# A Minibinder for a ComF Family Protein

The target was a ComF family protein from Gammaproteobacteria, possibly a single domain of it.

Target sequence: MVCGVCLQHPPAFDAVCCPYLFKGPITQIIHNIKHSTKVKGLREIESQLIHLLAQHDFDAIIPLPYHWLKLLRRGHSPTHTISRHLAKQLQVPIIHGLKRSKATQSQQGLDKPQRQRNMRKAFAPTGQSPSLKGLNLLLVDDVLTTGATAHAAALELKRLGAKSVILGCLARTPLS

The starting design was a helical minibinder of 68 residues.

Starting sequence: ESAADIVYRMMDEVQDAATEFVYKYDDEIEDGDGSDEEEEKYRRTLRQFERMMESGEKLLEELEEEEQ

A model of the two together, with the target as the first chain:
Amino acid sequence: MVCGVCLQHPPAFDAVCCPYLFKGPITQIIHNIKHSTKVKGLREIESQLIHLLAQHDFDAIIPLPYHWLKLLRRGHSPTHTISRHLAKQLQVPIIHGLKRSKATQSQQGLDKPQRQRNMRKAFAPTGQSPSLKGLNLLLVDDVLTTGATAHAAALELKRLGAKSVILGCLARTPLS
Amino acid sequence: ESAADIVYRMMDEVQDAATEFVYKYDDEIEDGDGSDEEEEKYRRTLRQFERMMESGEKLLEELEEEEQ
């Protein structure tokens, strides 16, 4: 099945591994992981995701960072927690290679369109992280909705030189 | 370096510290038990990070209005 987003604006991620639809009992489990690191049922969902991911080779896992407001209000990072679990099972290191950014460079010397582009950038590299050039990456999200956030993250990873970016998530919203 | 540039840099540093603080706490809870007292202190610290970020955003709005 070809999604409308892929037809008009191909996503920057190369594939999606997502074992469940975001409905029914899955929604409660995923809701619970936003508020705790220890959630009944999470390991079973992650086991199915791991089964799908085992068909690929990864050099590193990149947790998708949350916006600071959401992170601080929740006090937990589900993508960090899921990434820790996946890293242990897949024997692949985590690189916290992305952060949400309002601006990643000085606005001095930028014209107005360049400043607007900088302020609209969703993601930037973290300082001091290892190089991502040539690596096969697993980008981890909890729920895939429109894919816009994952697309922006994958685009930044590709700009940084990643060879491939596969999106792993626990569930996705149903297509209408 | 403008005043707005300094505020952006400060906010980036606060965001990085807050993120690392959250990751550390998640790791501690996953690896062991926290206490109710430790969780309450954690939540107070998160609110302080939130206030710092909100103050930075407000200051940026004021500085950008002055540039028009």
């Amino acid at each position: 099945m070809v999604c409308g987003v892929c037809l008009q604006h191909p996503p920057a991620f190369d594939a999606v591994c997502c074992p469940y639809l975001f409905k029914g009992p899955i929604t409660q489990i995923i809701h619970n992981i936003k508020h705790s690191t220890k959630v009944k049922g999470l390991r079973e969902i992650e086991s199915q995701l791991i089964h799908l991911l085992a068909q690929h080779d990864f050099d590193a896992i990149i947790p998708l960072p949350y916006h600071w407001l959401k992170l601080l209000r929740r006090g937990h990072s589900p993508t960090h927690t899921i990434s820790r679990h996946l890293a242990k099972q897949l024997q692949v290191p985590i690189i916290h290679g992305l952060k949400r950014s309002k601006a990643t460079q000085s606005q001095q010397g930028l014209d107005k369109p360049q400043r607007q582009r900088n302020m609209r950038k969703a993601f930037a590299p973290t300082g001091q992280s290892p190089s991502l050039k040539g690596l096969n990456l697993l980008l981890v999200d909890d729920v895939l909705t429109t894919g816009a956030t994952a697309h922006a993250a994958a685009l930044e990873l590709k700009r940084l030189g990643a060879k491939s970016v596969i999106l792993g998530c626990l569930a996705r919203t149903p297509l209408s | 370096e403008s005043a707005a540039d300094i505020v952006y840099r400060m906010m980036d540093e606060v965001q990085d510290a807050a993120t690392e603080f959250v990751y550390k706490y998640d790791d501690e809870i996953e690896d062991g038990d926290g206490s109710d007292e430790e969780e309450e202190k954690y939540r107070r610290t998160l609110r302080q990070f939130e206030r710092m970020m909100e103050s930075g955003e407000k200051l940026l709005e004021e500085l950008e209005e002055e540039e028009q």

The target site included a helical stretch bearing Trp68, Leu69, Leu71, Leu72 and Arg73, a loop from Gly75 to Ser77, and a helix presenting His80, Arg84 and His85. Lys99 and Lys102 lay nearby. All structures and outcomes here are a model's predictions, plausible but untested by experiment.

Each round was compared with the parent sequence, the best design up to that point. Mutations always refer to the binder.

## Round 1

Tyr23Thr + Arg43Leu + Phe49Val + Glu50Trp was predicted to be severely damaging, and no reliable complex emerged. In the parent, Tyr23 lay against the target's Ser77, His80 and His96, and Arg43 hydrogen-bonded to its Arg74 backbone and His76. Phe49 covered the target's Leu72, while Glu50 formed a salt bridge with its Arg73. Two aromatic rings and two charges disappeared together, so no single loss could be blamed.

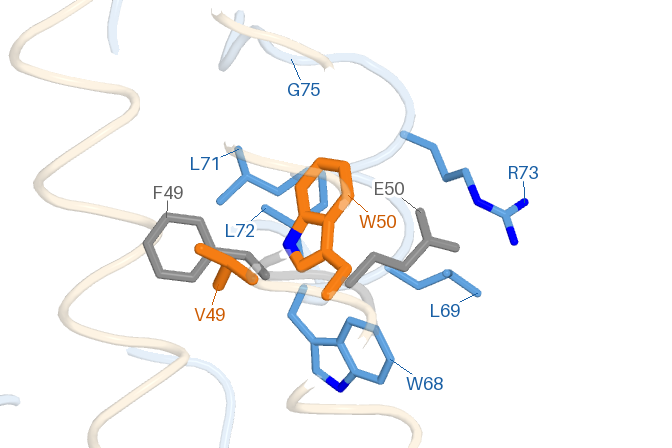
Glu50Trp and Phe49Val, overlaid on the parent's pose near Leu72 and Arg73, with old side chains gray, new ones orange and target residues blue. Each close-up shows one of several predicted models, with close polar atoms joined by dashes; the text goes by what most predictions agree on, which may be fewer bonds.

## Round 2

Glu54Leu was predicted to be advantageous. The glutamate had only grazed the target's Trp68 and Arg73, whereas leucine packed against Trp68. A nonpolar side chain probably suited the broad indole ring better than a carboxylate, which is costly to strip of water. Although binder Ile29 lost a backbone hydrogen bond to the target's Lys38, this variant became the parent sequence.

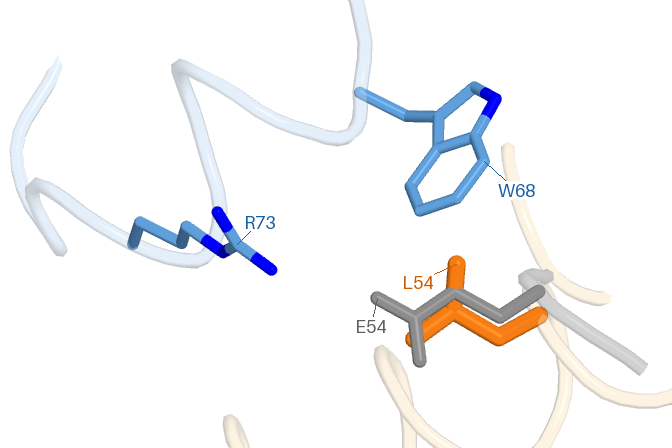
Glu54Leu beside the target's Trp68 and Arg73.

## Round 3

Tyr8Gln left predicted binding about the same. The tyrosine had no consistent contact in this parent, and glutamine rested against the target's Lys102. That added contact brought no evident benefit, and the mutation was not kept.

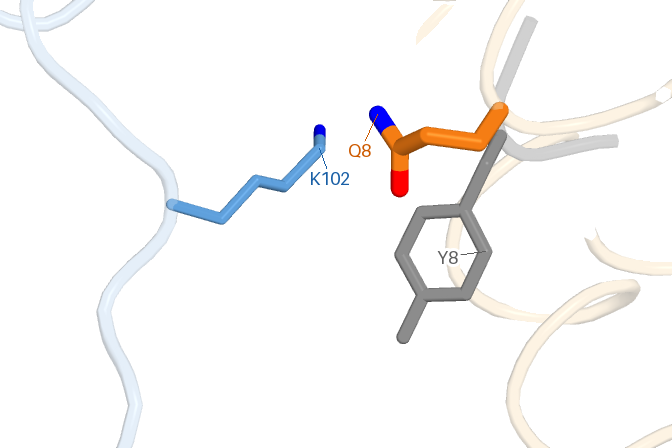
Tyr8Gln near the target's Lys102.

## Round 4

Ile29Ala was predicted to be tolerated. Both side chains merely brushed the target's Thr37 and Lys38, so shortening the isoleucine presumably sacrificed little buried surface. The parent sequence stood.

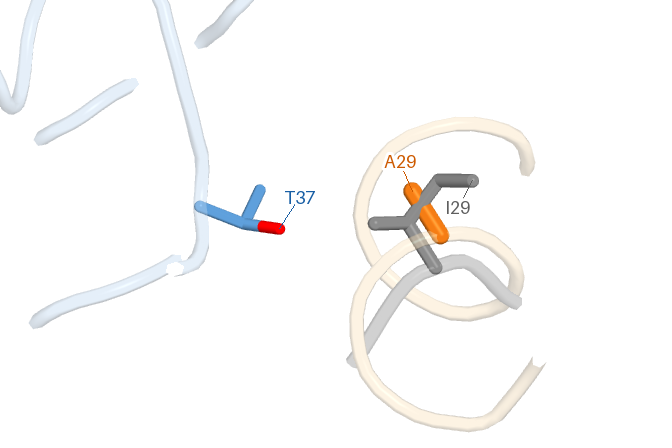
Ile29Ala near the target's Thr37.

## Round 5

Asp12Gly + Asp26Pro + Phe49Leu + Glu50Asp made the design far less likely to bind, by the model, which could not place it with confidence. Asp12 had paired with the target's Lys99, and Asp26 had hydrogen-bonded to its His76 and the Ser77 backbone. Glycine and proline removed those carboxylates, and both tend to destabilize helices. The other mutations shortened the side chains facing the target's Leu72 and Arg73.

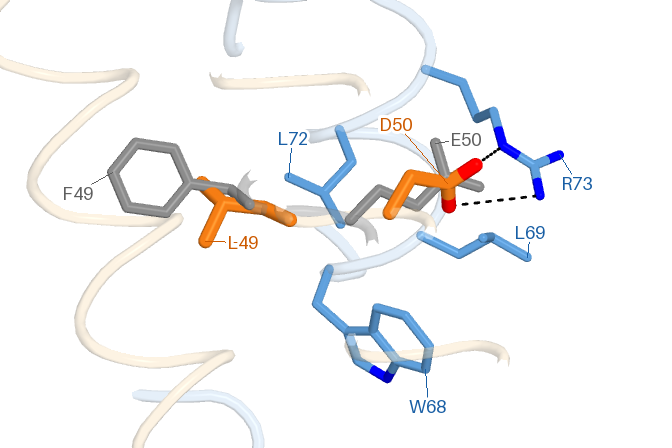
Glu50Asp and Phe49Leu with the target's Leu69, Leu72 and Arg73.

## Round 6

Asp16Glu was predicted to be neutral. The longer acid preserved the salt bridge to the target's Lys99, whose flexible side chain could probably accommodate either length. It was not adopted.

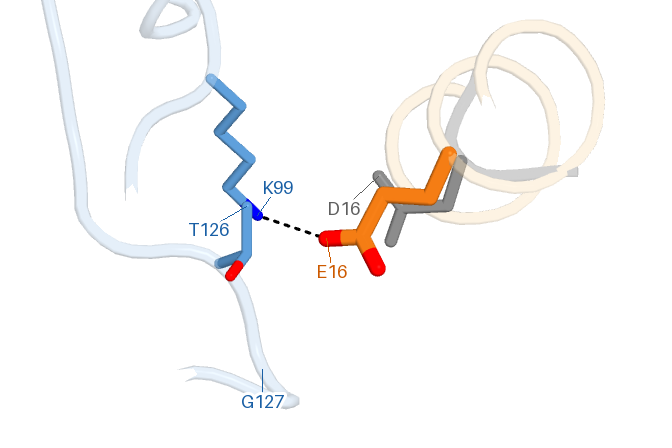
Asp16Glu with the target's Lys99, Thr126 and Gly127.

## Round 7

Val22Ile + Asp27Leu + Leu54Lys + Glu57Asp was predicted to bind much worse. Ile22 kept valine's contacts and added the target's Leu72. Leu27, however, could not reproduce aspartate's hydrogen bond to the target's His80 or its salt bridge to Arg84, and binder Asp31 also lost its pairing with Arg84. Lys54 gave up packing on the target's Trp68 and brought a positive charge close to Arg73, while the shorter Asp57 scarcely reached Trp68. Poorer charge matching and thinner packing probably both contributed.

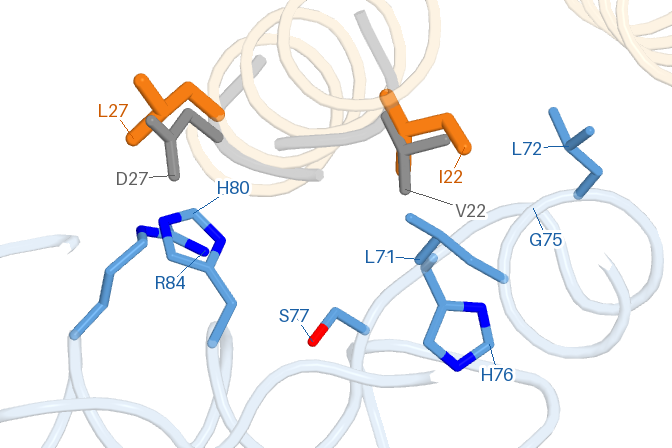
Val22Ile and Asp27Leu with the target's Leu71, Leu72, His76, His80 and Arg84.

## Round 8

With Asp16Ser, predicted binding hardly changed. Serine made no lasting contact in place of the salt bridge to the target's Lys99. That bridge therefore seemed dispensable, perhaps because binder Asp12 paired with the same lysine in the parent. Asp16 stayed.

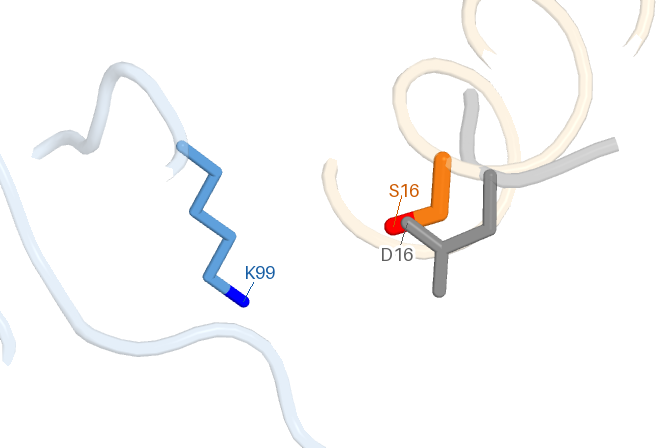
Asp16Ser near the target's Lys99.

## Round 9

Gln15Asn was tolerated in the prediction. Glutamine had packed on the target's Trp68, whereas the shorter amide only skimmed Trp68 and Arg100. This contact apparently mattered little, and the parent was retained.

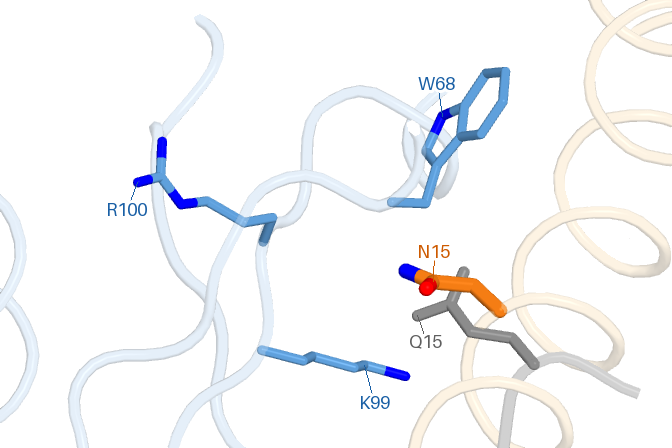
Gln15Asn with the target's Trp68, Lys99 and Arg100.

## Round 10

Asp16Ala + Tyr23Gln + Glu30Met + Leu46Ile was predicted to be highly damaging and yielded no dependable binding pose. It removed the Tyr23 ring from the target's His80 and His96, along with the hydrogen bond from Glu30 to its His85. These were likelier causes than losing Asp16, given round 8. Leu46 had made only glancing contact with the target's Leu72 and Gly75, although β-branched isoleucine may have suited the helix less well.

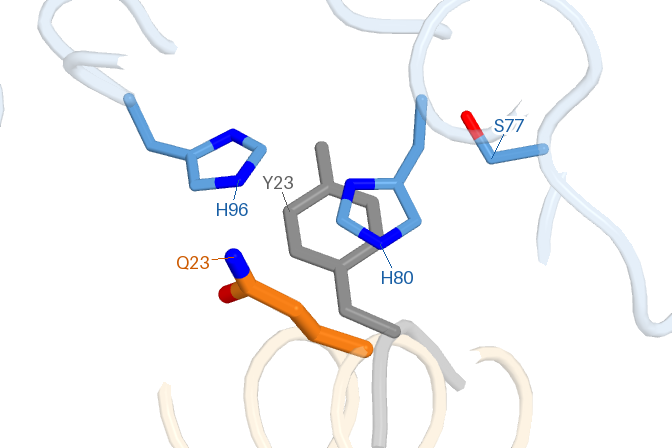
Tyr23Gln, overlaid on the parent's pose, with the target's Ser77, His80 and His96.

## Round 11

Asp12Trp + Asp31Tyr + Glu50Tyr + Leu54Met was predicted to bind worse. Trp12 spread over the target's Lys99 to Lys102, Tyr50 packed on its Trp68 and Leu69, and Met54 still met Trp68. Yet the aromatic residues gave up salt bridges to the target's Lys99, Arg84 and Arg73, with Tyr31 hardly contacting Arg84. The added packing, and a new bridge from binder Asp33 to the target's Lys38, apparently did not compensate.

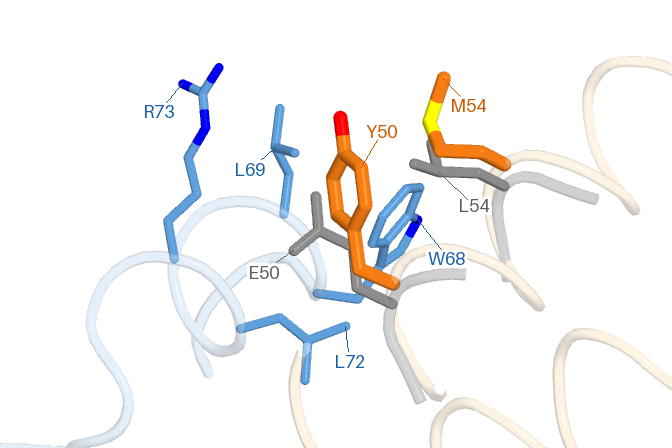
Glu50Tyr and Leu54Met with the target's Trp68, Leu69 and Arg73.

## Round 12

Asp12Asn + Asp26Leu + Asp31Phe + Phe49Asp was less likely to bind, by the model. Asn12 and Phe31 could not form salt bridges to the target's Lys99 and Arg84. Leu26 packed on its His76 and His80 but lacked aspartate's hydrogen bonds, and neighboring binder residues Val22 and Tyr23 lost contact with His76 and Ser77, respectively. Asp49 set a charge against the target's nonpolar Leu72. The pattern suggested polar and nonpolar groups on the wrong patches.

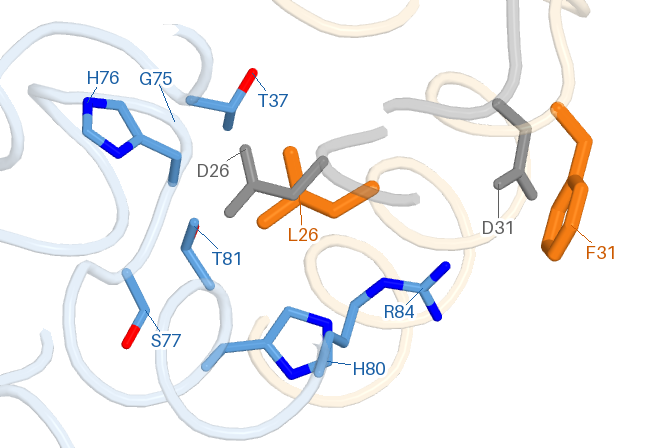
Asp26Leu and Asp31Phe with the target's His76, Ser77, His80 and Arg84.

## Round 13

For Val22Ala + Tyr42Val + Glu50Lys + Leu54Met, the model predicted far worse binding and found no convincing arrangement. Val22 had packed on the target's Leu71 and His76, and Tyr42 had both covered Gly75 and hydrogen-bonded to its backbone. The smaller replacements probably left gaps, while Lys50 reversed the charge facing the target's Arg73. The effect of methionine at the Trp68 contact could not be separated out.

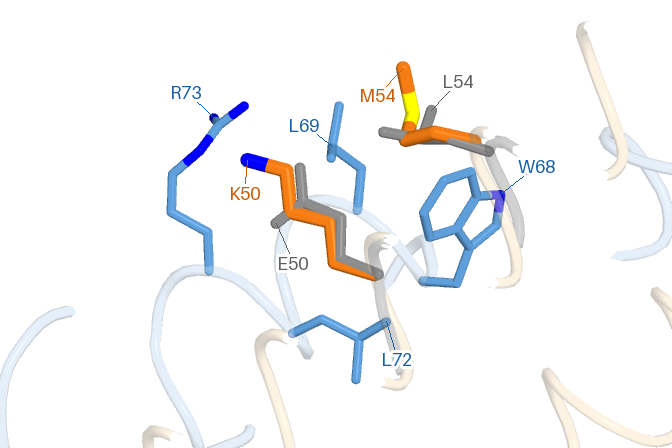
Glu50Lys and Leu54Met with the target's Trp68, Leu69 and Arg73.

## Round 14

Val22Ile + Glu30Lys + Glu50Tyr + Leu54Trp was predicted to be strongly damaging. Ile22 preserved packing on the target's Leu71 and His76. Lys30 lost the hydrogen bond to its His85 and placed a like charge near Arg84, which also lost packing with binder Asp27 and its bridge to Asp31. Tyr50 again traded the Arg73 salt bridge for contact with the target's Trp68, which the bulky Trp54 hardly reached. Repulsion near Arg84 was one plausible contributor.

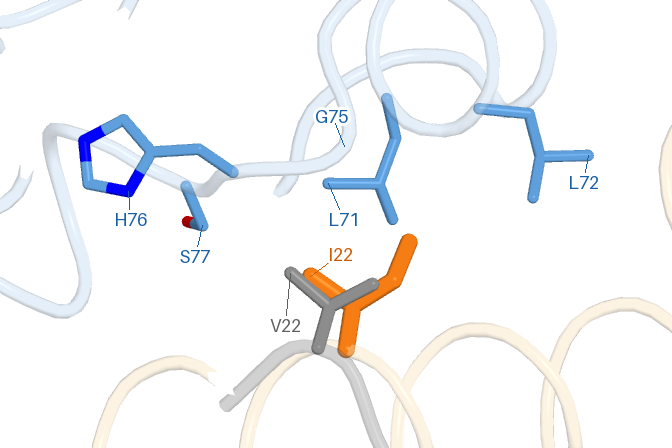
Val22Ile with the target's Leu71, Leu72 and His76.

## Round 15

Tyr8Gln + Asp16Glu + Ala18Ile + Thr19Met was predicted to bind better and became the parent sequence. Ile18 packed on the target's Leu72, which alanine had scarcely reached, and Met19 lay along its Lys99, whereas threonine had contacted Leu71. Gln8 met the target's Lys102. Glu16 kept the Lys99 salt bridge while adding packing on Lys99 and Thr126 and a hydrogen bond to the Gly127 backbone.

Elsewhere in the binder, Leu46 gained contact with the target's Leu72, Gln15 engaged its Lys99 and the Arg100 backbone, and Asp12 lost its salt bridge. Because Tyr8Gln and Asp16Glu had each been neutral alone, the larger nonpolar side chains may have helped, but neither was tested separately.

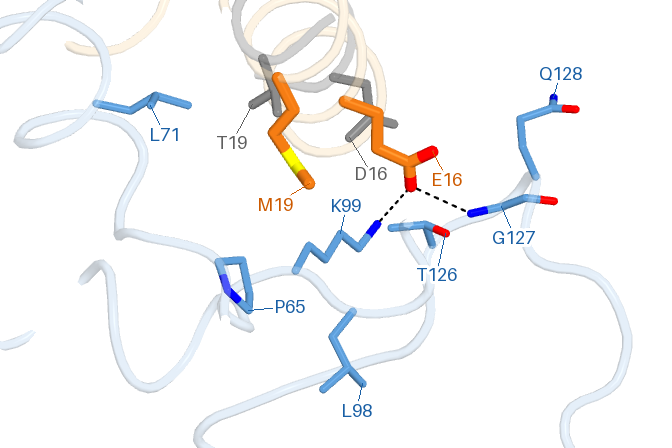
Asp16Glu and Thr19Met with the target's Leu71, Lys99, Thr126 and Gly127.

## Round 16

Phe49Tyr made no appreciable difference to predicted binding. Either ring packed on the target's Leu72, suggesting room for the hydroxyl. Binder Gln15 lost its packing on the target's Lys99, and Glu64 lost a salt bridge to Lys102, without evident cost. Phenylalanine was retained.

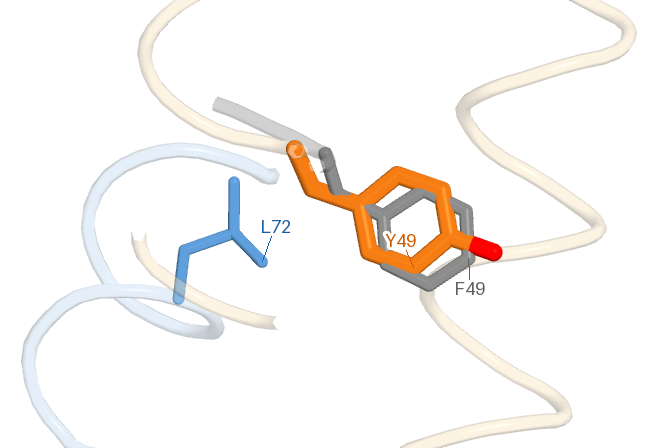
Phe49Tyr beside the target's Leu72.

## Round 17

Tyr25His was predicted to be tolerated but was not carried forward. Tyrosine had no stable target contact and histidine only grazed the target's Gly75, consistent with a peripheral position. Binder Gln8 and Glu64 both lost contact with the target's Lys102, again with little effect.

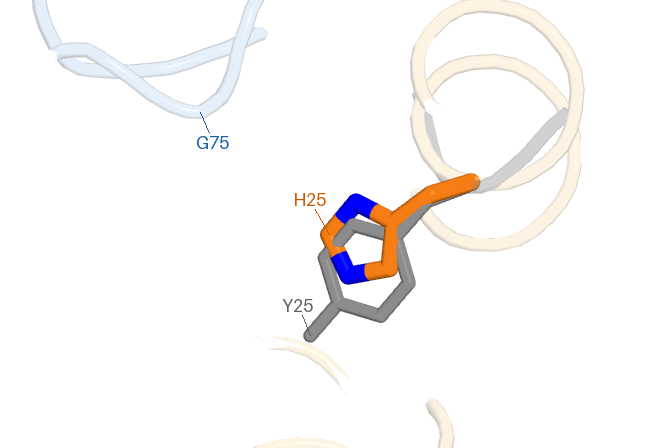
Tyr25His near the target's Gly75.

## What the Predictions Favored

The best design came from round 15 and carried Tyr8Gln + Asp16Glu + Ala18Ile + Thr19Met + Glu54Leu. It was predicted to bind better than the starting design, with a confidently modelled interface.

Final sequence: ESAADIVQRMMDEVQEAIMEFVYKYDDEIEDGDGSDEEEEKYRRTLRQFERMMLSGEKLLEELEEEEQ

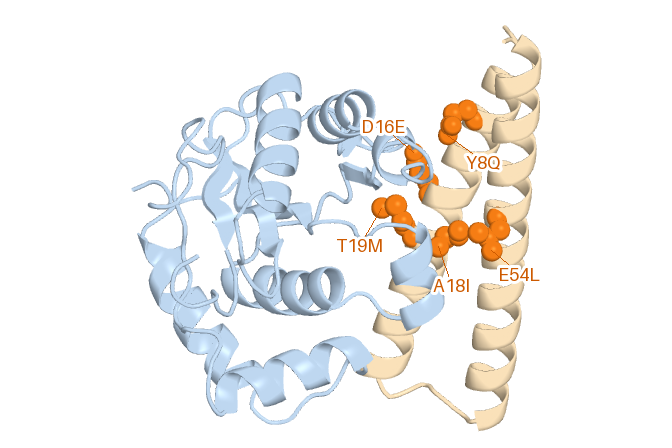
The final complex, with the target pale blue, the binder pale orange and side chains that differ from the start as orange spheres.

The predictions favored nonpolar cover for the target's Trp68, Leu71 and Leu72. Leucine at binder position 54 was the only mutation shown to help by itself. It joined Met53 on Trp68, while Ile18, Leu46 and an aromatic ring at position 49 surrounded Leu72, and Val22 met Leu71. Nearby, Met19 and Glu16 lay along the target's Lys99.

Polar parts of the target were best matched by acids: Asp26 at His76 and Ser77, Asp27 and Asp31 at Arg84, Glu30 at His85, and Glu50 at Arg73. Binder Tyr23 and Tyr42 supplied rings against the target's His80 and Gly75, respectively. These preferences were inferred from combined mutations, whereas single substitutions showed latitude at binder positions 8, 15, 16, 25 and 29.

The predictions argued against lysines near the target's Arg73 or Arg84, an acid against its Leu72, and shrinking the binder's central packing residues. They also disfavored combinations that traded several salt bridges and hydrogen bonds for hydrophobic bulk.